Interviewer: The target is an LRRCT domain-containing protein from Oedothorax gibbosus: MFPRRTKLRIIGLSYNKISTLPSDIFSDMPFLEQVFLAGNMMAVLPEETFQPVMSQLKILTVRGNPIKCDCSIAWVLQERVVKGNCYAPKAIRDKPFSQLTRRDIRC

The starting nanobody is: EVQLVESGGGLVQAGGSLRLFCAASGFIFDAILVAWLRQAPGKRREWVALILNTGRTSYADSVKDRFTISRDNAKNTVSLQMNSLKPEDTAIYFCARFGGRTPALWGQGTQVTVSS

Here is the predicted structure of the unmutated complex.
Amino acid sequence: MFPRRTKLRIIGLSYNKISTLPSDIFSDMPFLEQVFLAGNMMAVLPEETFQPVMSQLKILTVRGNPIKCDCSIAWVLQERVVKGNCYAPKAIRDKPFSQLTRRDIRC
Amino acid sequence: EVQLVESGGGLVQAGGSLRLFCAASGFIFDAILVAWLRQAPGKRREWVALILNTGRTSYADSVKDRFTISRDNAKNTVSLQMNSLKPEDTAIYFCARFGGRTPALWGQGTQVTVSS
Repeated sequence: MFPRRTKLRIIGLSYNKISTLPSDIFSDMPFLEQVFLAGNMMAVLPEETFQPVMSQLKILTVRGNPIKCDCSIAWVLQERVVKGNCYAPKAIRDKPFSQLTRRDIRC
Repeated sequence: EVQLVESGGGLVQAGGSLRLFCAASGFIFDAILVAWLRQAPGKRREWVALILNTGRTSYADSVKDRFTISRDNAKNTVSLQMNSLKPEDTAIYFCARFGGRTPALWGQGTQVTVSS
């Protein structure tokens, strides 16, 4: 008996008041290309949650989340597909990840 | 009209158990994933558990080993077995269906209250 397979390519989670995700939510999703998390309540983007799909993702948008940009976000600096902006600390509020440096996040 | 309806909530003493149900007319399990989320008063909505159309499950760390999500395709339902309940599990529990391109479909929620 073969389990049914889904070739999931897109997950849309935007505007859902999400503050956390299960750490293994993206495990076993080898075809996932697009993740939309805009307009949620996430303060942290844990590397371990996204790492399983980062090699093949074409976009991960997290714009409009209250993201705290400290050393824990450093992994994003190497990942051009991650589209987002900082909310904290205030000195770098609204700075897009594309303009973020290790100095900005004190890393 | 496609709707999700949660049931099974209520008042339970700490250490007790409840089983929540999420029912849909017809087509919920075309979805990519079905999830339980919860929101306590004054707090943000958080993920509790999810089940993919492949049968894989995932849980928030705070509920691992206490909660079990399962699917009954014959009844077109998803359930959440909640064991060893604690006062911090008190919340409105929402069932949600997520697809790729379509907006999420949410139920109206069911209250779970855990007294000490």

Designer: Every structure here, like every gain, loss or lack of change, is computed rather than measured.

Interviewer: With each chain numbered sequentially, the first mutation is S58Y in the binder's CDR2. Ser58 hydrogen-bonds to the target's Asp24. How does tyrosine fare?

Designer: It ranks worse than the starting design, which remains our reference, meaning the best design so far. The mutant cannot be placed reliably on the target, so its contacts are unknown. The ring may be too bulky here.

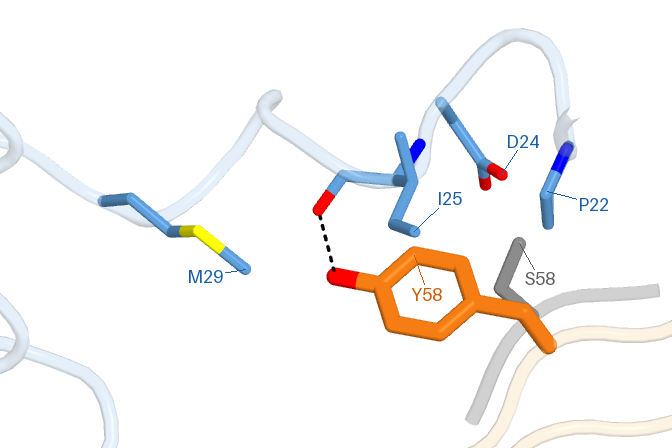
S58Y near target Pro22, Asp24 and Ile25, with the old side chain gray, the new one orange and target residues blue. These views use one predicted model apiece and draw its polar contacts as dashes; the description keeps to bonds found in a majority of the models.

Interviewer: S58R offers that same aspartate a positive charge in place of serine's hydroxyl. What happens?

Designer: The predicted effect is negative, again without a trustworthy model of the complex. Arginine can pair with aspartate, but it may overshoot a partner close enough for serine to reach.

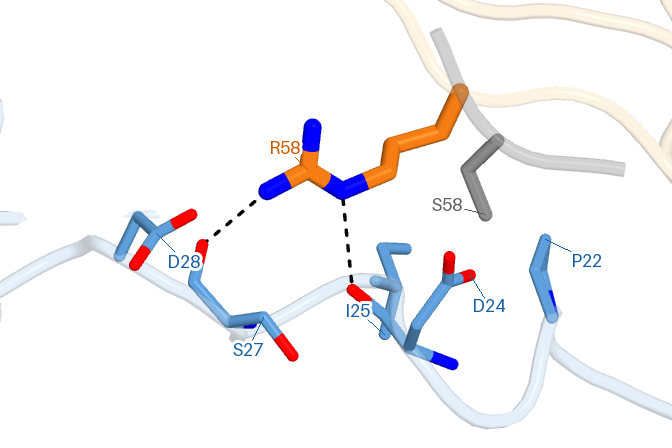
S58R beside target Asp24, Ser27 and Asp28.

Interviewer: Also in CDR2, Arg56 hydrogen-bonds to the target backbone at Asp24, Ile25 and Ser27, and rests against Ser27. What about R56I?

Designer: This mutant ranks worse, and its placement is uncertain. Isoleucine is shorter and its side chain cannot hydrogen-bond, so it probably offers this target loop too little.

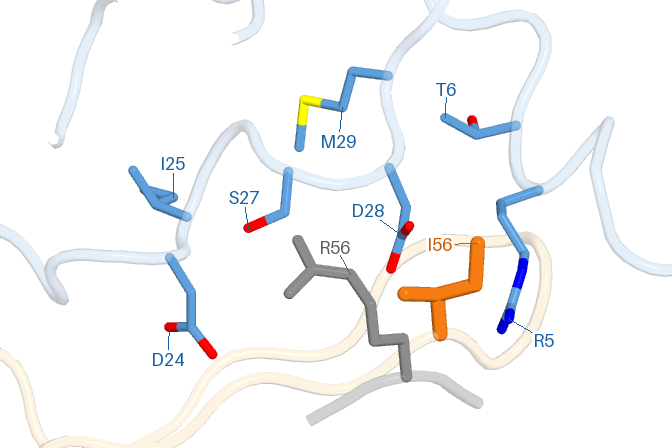
R56I with target Asp24, Ile25, Ser27 and Asp28.

Interviewer: Back at the serine bonded to target Asp24, what does S58P do?

Designer: Its predicted effect is negative, and no dependable binding geometry emerges. Proline removes the hydroxyl and constrains the backbone, either of which could matter.

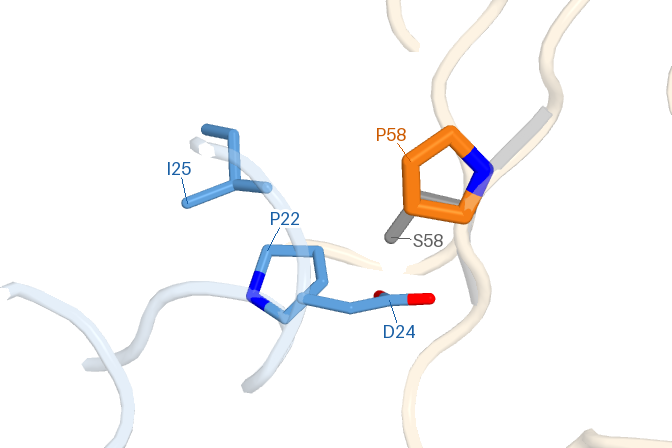
S58P next to target Pro22, Asp24 and Ile25.

Interviewer: And S58N, which trades the hydroxyl facing target Asp24 for an amide?

Designer: It also ranks worse, with the complex unresolved. Since tyrosine, arginine, proline and asparagine all fall short, I infer that the site favors a small hydrogen-bond donor with serine's particular reach.

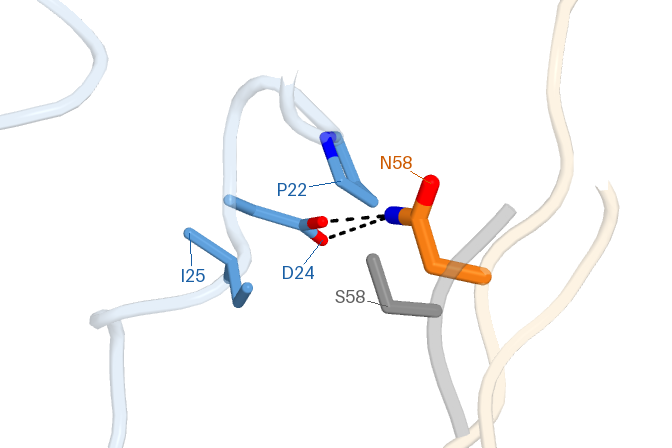
S58N alongside target Pro22, Asp24 and Ile25.

Interviewer: In CDR3, Phe98 lies against the target's Leu13. How does F98V compare?

Designer: It ranks better and becomes the reference. Valine still touches Leu13, while binder Leu37 now meets target Ile18 and binder Arg45 forms a backbone-to-backbone hydrogen bond with target Lys17. A smaller hydrophobic group may let the framework settle closer.

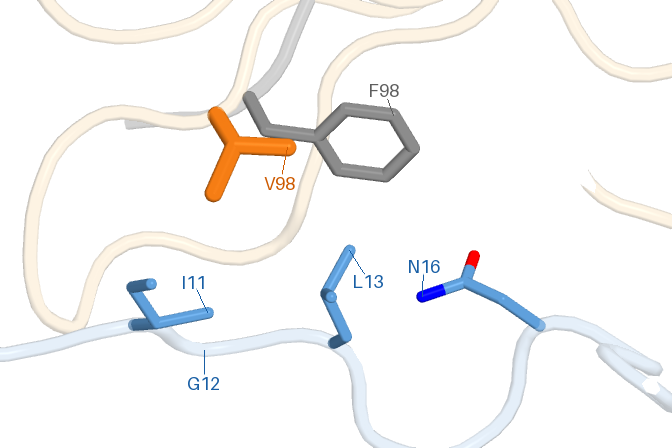
F98V among target Ile11, Gly12, Leu13 and Asn16.

Interviewer: Asn53 in CDR2 only grazes the target's Thr6. What comes of N53D?

Designer: The predicted effect is positive, so the reference now carries F98V+N53D. Asp53 sits against Thr6 and hydrogen-bonds to it, plausibly because a carboxylate is a stronger acceptor than an amide. Elsewhere, binder Val98 gains contact with target Ile11, and binder Trp47 loses target Ile18.

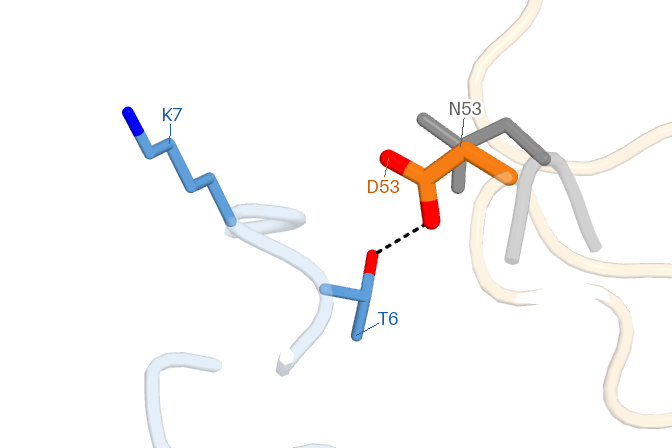
N53D beside target Thr6 and Lys7.

Interviewer: Its neighbor Leu52 leans on the target's Met29. What is the result of L52N?

Designer: That mutant ranks far worse. Asn52 leaves Met29 and merely brushes target Thr6, and binder Arg45 loses its backbone hydrogen bond to target Ser19. A small polar group seems a poor substitute for hydrophobic packing here.

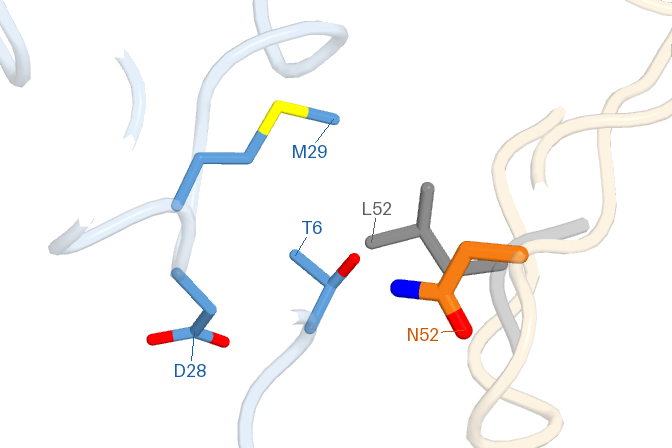
L52N with target Thr6, Asp28 and Met29.

Interviewer: What if L52H replaces the leucine touching target Met29 with a ring?

Designer: The predicted effect is strongly negative, although histidine keeps that contact. Binder Trp47 gains target Ile18 and a hydrogen bond to the Thr20 backbone, and binder Arg56 forms a salt bridge with target Asp24. Meanwhile, binder Ile32, Leu37 and Arg45 lose their respective links to target Leu8, Ile18 and Lys17. As with asparagine, polarity may be the problem.

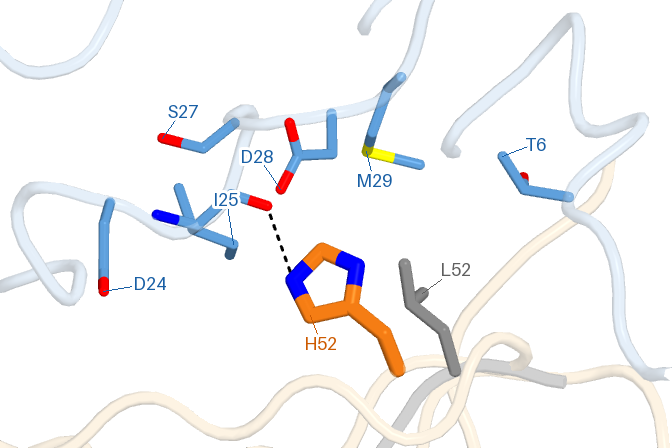
L52H near target Thr6, Ile25 and Met29.

Interviewer: Leu33 in CDR1 contacts the target's Leu8. Where does L33W land?

Designer: It ranks far worse. Tryptophan reaches target Leu8, Ile11, Ile25 and Met29, and the Trp47 contact with Ile18 and the Arg56 salt bridge appear here too. However, binder Ile32, Leu37 and Val98 lose target Leu8, Ile18 and Ile11, respectively. The large ring may win its contacts by displacing other binder residues.

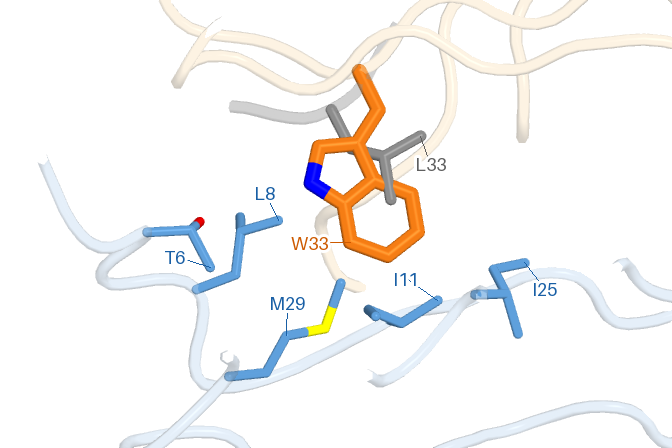
L33W among target Leu8, Ile11, Ile25 and Met29.

Interviewer: In the reference, binder Arg56 bonds to the target loop's backbone and touches its Ser27 and Asp28. What does R56W change?

Designer: The predicted effect is about neutral, so arginine stays. Tryptophan lies along target Asp24, Ile25, Ser27 and Asp28 without those hydrogen bonds. Its broad surface may compensate in a way the smaller isoleucine cannot.

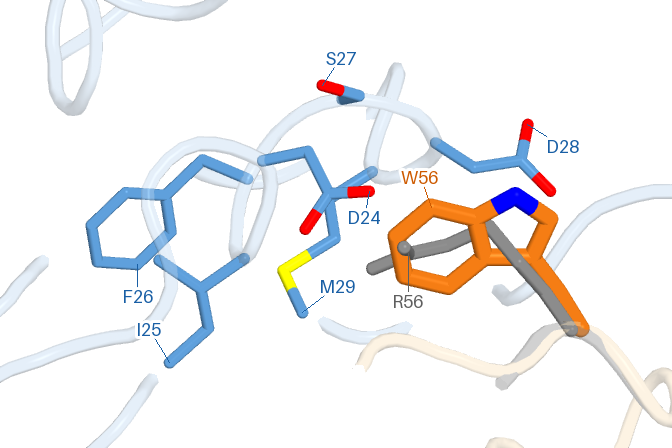
R56W along the target stretch from Asp24 to Met29.

Interviewer: Thr102 in CDR3 has only a glancing contact with target Gly12. How about T102A?

Designer: It ranks about the same and is not carried forward. Alanine makes no lasting target contact, while binder Arg44 gains a hydrogen bond to the backbone of target Met41. Threonine apparently contributes little in this reference.

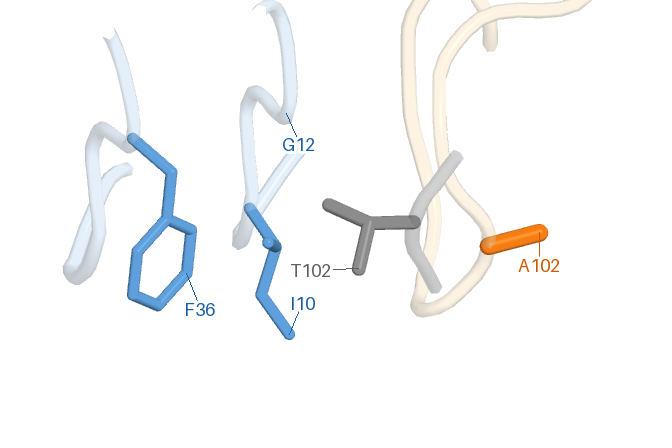
T102A with target Ile10, Gly12 and Phe36.

Interviewer: Returning to binder Leu52, which rests on target Met29, what does L52W give?

Designer: A positive predicted effect, making F98V+N53D+L52W the reference. Trp52 lies against target Thr6 and Ile25 instead. Binder Trp47 gains target Ile18 and the Thr20 backbone bond, binder Leu50 gains target Pro22, and binder Ile32, Leu37 and Arg45 lose the same links as with histidine. Because those two mutants share so many shifts, the difference probably lies in tryptophan's larger, more hydrophobic surface.

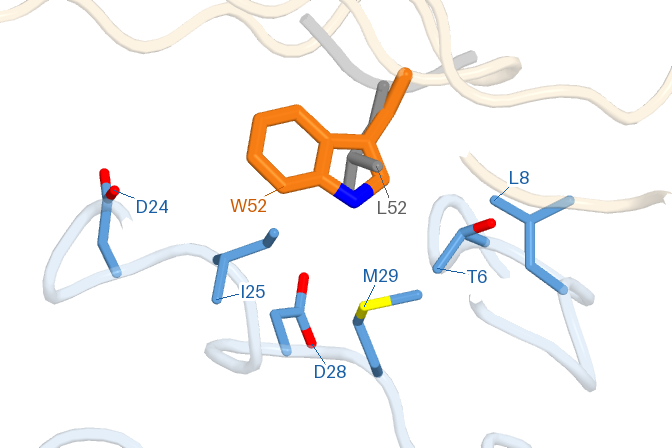
L52W beside target Thr6, Ile25 and Met29.

Interviewer: Binder Arg56 now bonds to the backbone of target Asp24 and Ser27, touches Ser27 and forms a salt bridge with Asp24. How does R56K rank?

Designer: Far worse. Lysine only skims target Asp24, Ser27 and Asp28. Binder Trp47 loses target Ile18, though binder Ala104 gains a backbone hydrogen bond with target Gly12. Charge alone seems insufficient: the loop appears to need either arginine's spread of hydrogen-bond donors or a broad face like tryptophan's.

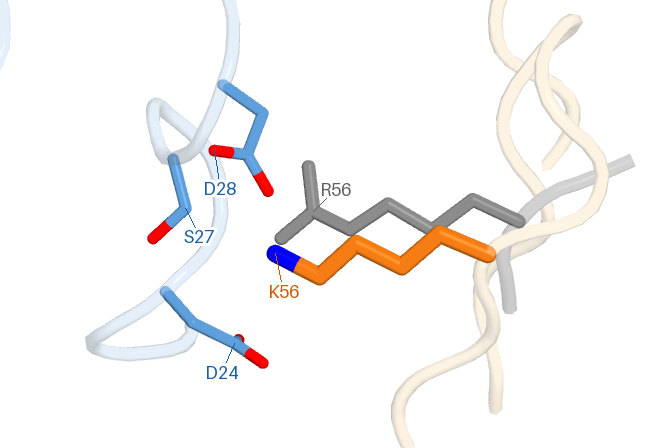
R56K near target Asp24, Ser27 and Asp28.

Interviewer: In the current reference, binder Thr102 sits against target Ile10. What happens with T102S?

Designer: The predicted effect is large and negative. Serine barely reaches target Gly12. Binder Val98 loses its backbone bond with Gly12 and binder Asp53 loses target Leu8, while binder Trp47 gains target Ile25. Threonine's methyl group may now help hold CDR3 against the target strand. Alanine's neutral result comes from an earlier reference lacking the Ile10 contact, which could account for the contrast.

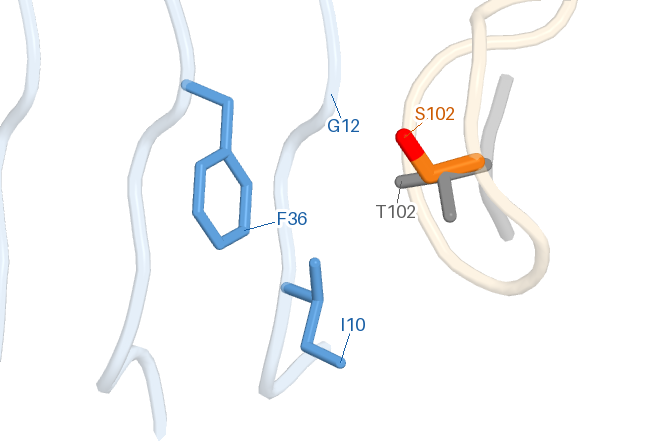
T102S alongside target Ile10, Gly12 and Phe36.

Interviewer: Val34 in CDR1 has no persistent contact with the target. What does V34S do?

Designer: It ranks far worse, so valine stays. Serine does not engage the target either, yet binder Trp52 loses target Thr6, binder Arg56 stops packing against target Ser27, and binder Val98 loses its bond to target Gly12. Binder Leu33 gains target Ile25. Direct contacts cannot explain this, but valine may support the nanobody's core and so position its loops.

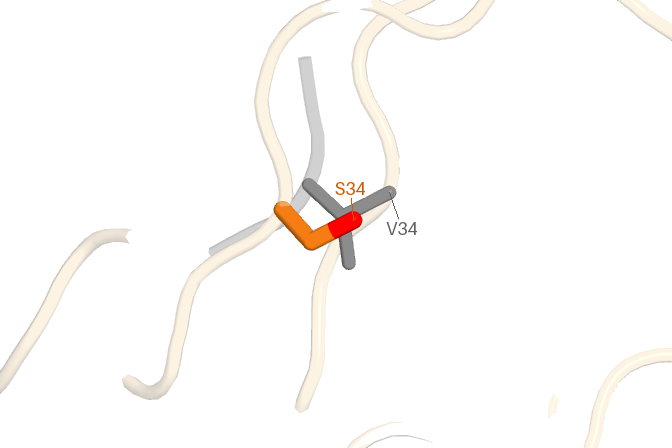
V34S in the binder, with no target residue close enough to be drawn.

Interviewer: Which design is best overall?

Designer: F98V+N53D+L52W, which ranks far better than the start and has a confidently predicted interface. Its sequence is: EVQLVESGGGLVQAGGSLRLFCAASGFIFDAILVAWLRQAPGKRREWVALIWDTGRTSYADSVKDRFTISRDNAKNTVSLQMNSLKPEDTAIYFCARVGGRTPALWGQGTQVTVSS

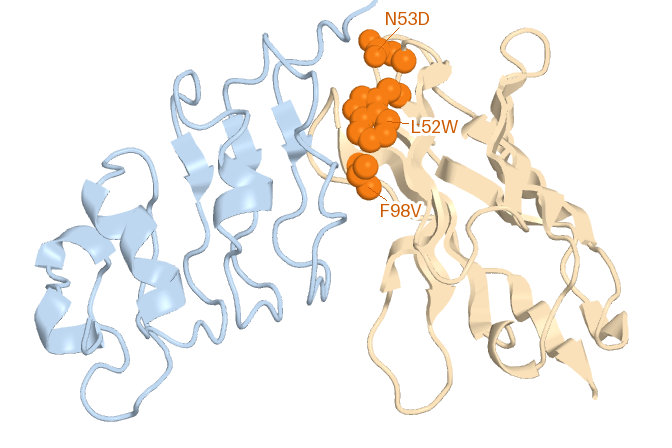
The final complex, with the target pale blue, the binder pale orange and the side chains changed by F98V+N53D+L52W as orange spheres.

Interviewer: What does this target want from a binder?

Designer: The predictions favor a CDR2 that combines specific polar contacts with hydrophobic bulk. That means serine at 58 for target Asp24, and arginine at 56 for Asp24 and the nearby backbone, with tryptophan a comparable option in an earlier reference. Position 52 does best with a large, mostly nonpolar ring against target Thr6 and Ile25, and position 53 with aspartate bonding to Thr6.

In CDR3, they favor a compact valine at 98 on target Leu13 and threonine at 102 on target Ile10, while the backbones of binder Val98 and Gly100 pair with the target strand. The framework also carries modelled contacts, though no mutant tests them: Trp47 covers target Leu13, Ile18, Leu21 and Pro22, and Trp106 bonds to target Asn16.

The predictions argue against larger residues or proline at 58, asparagine or histidine at 52, isoleucine or lysine at 56, tryptophan at 33, and serine at 34 or 102.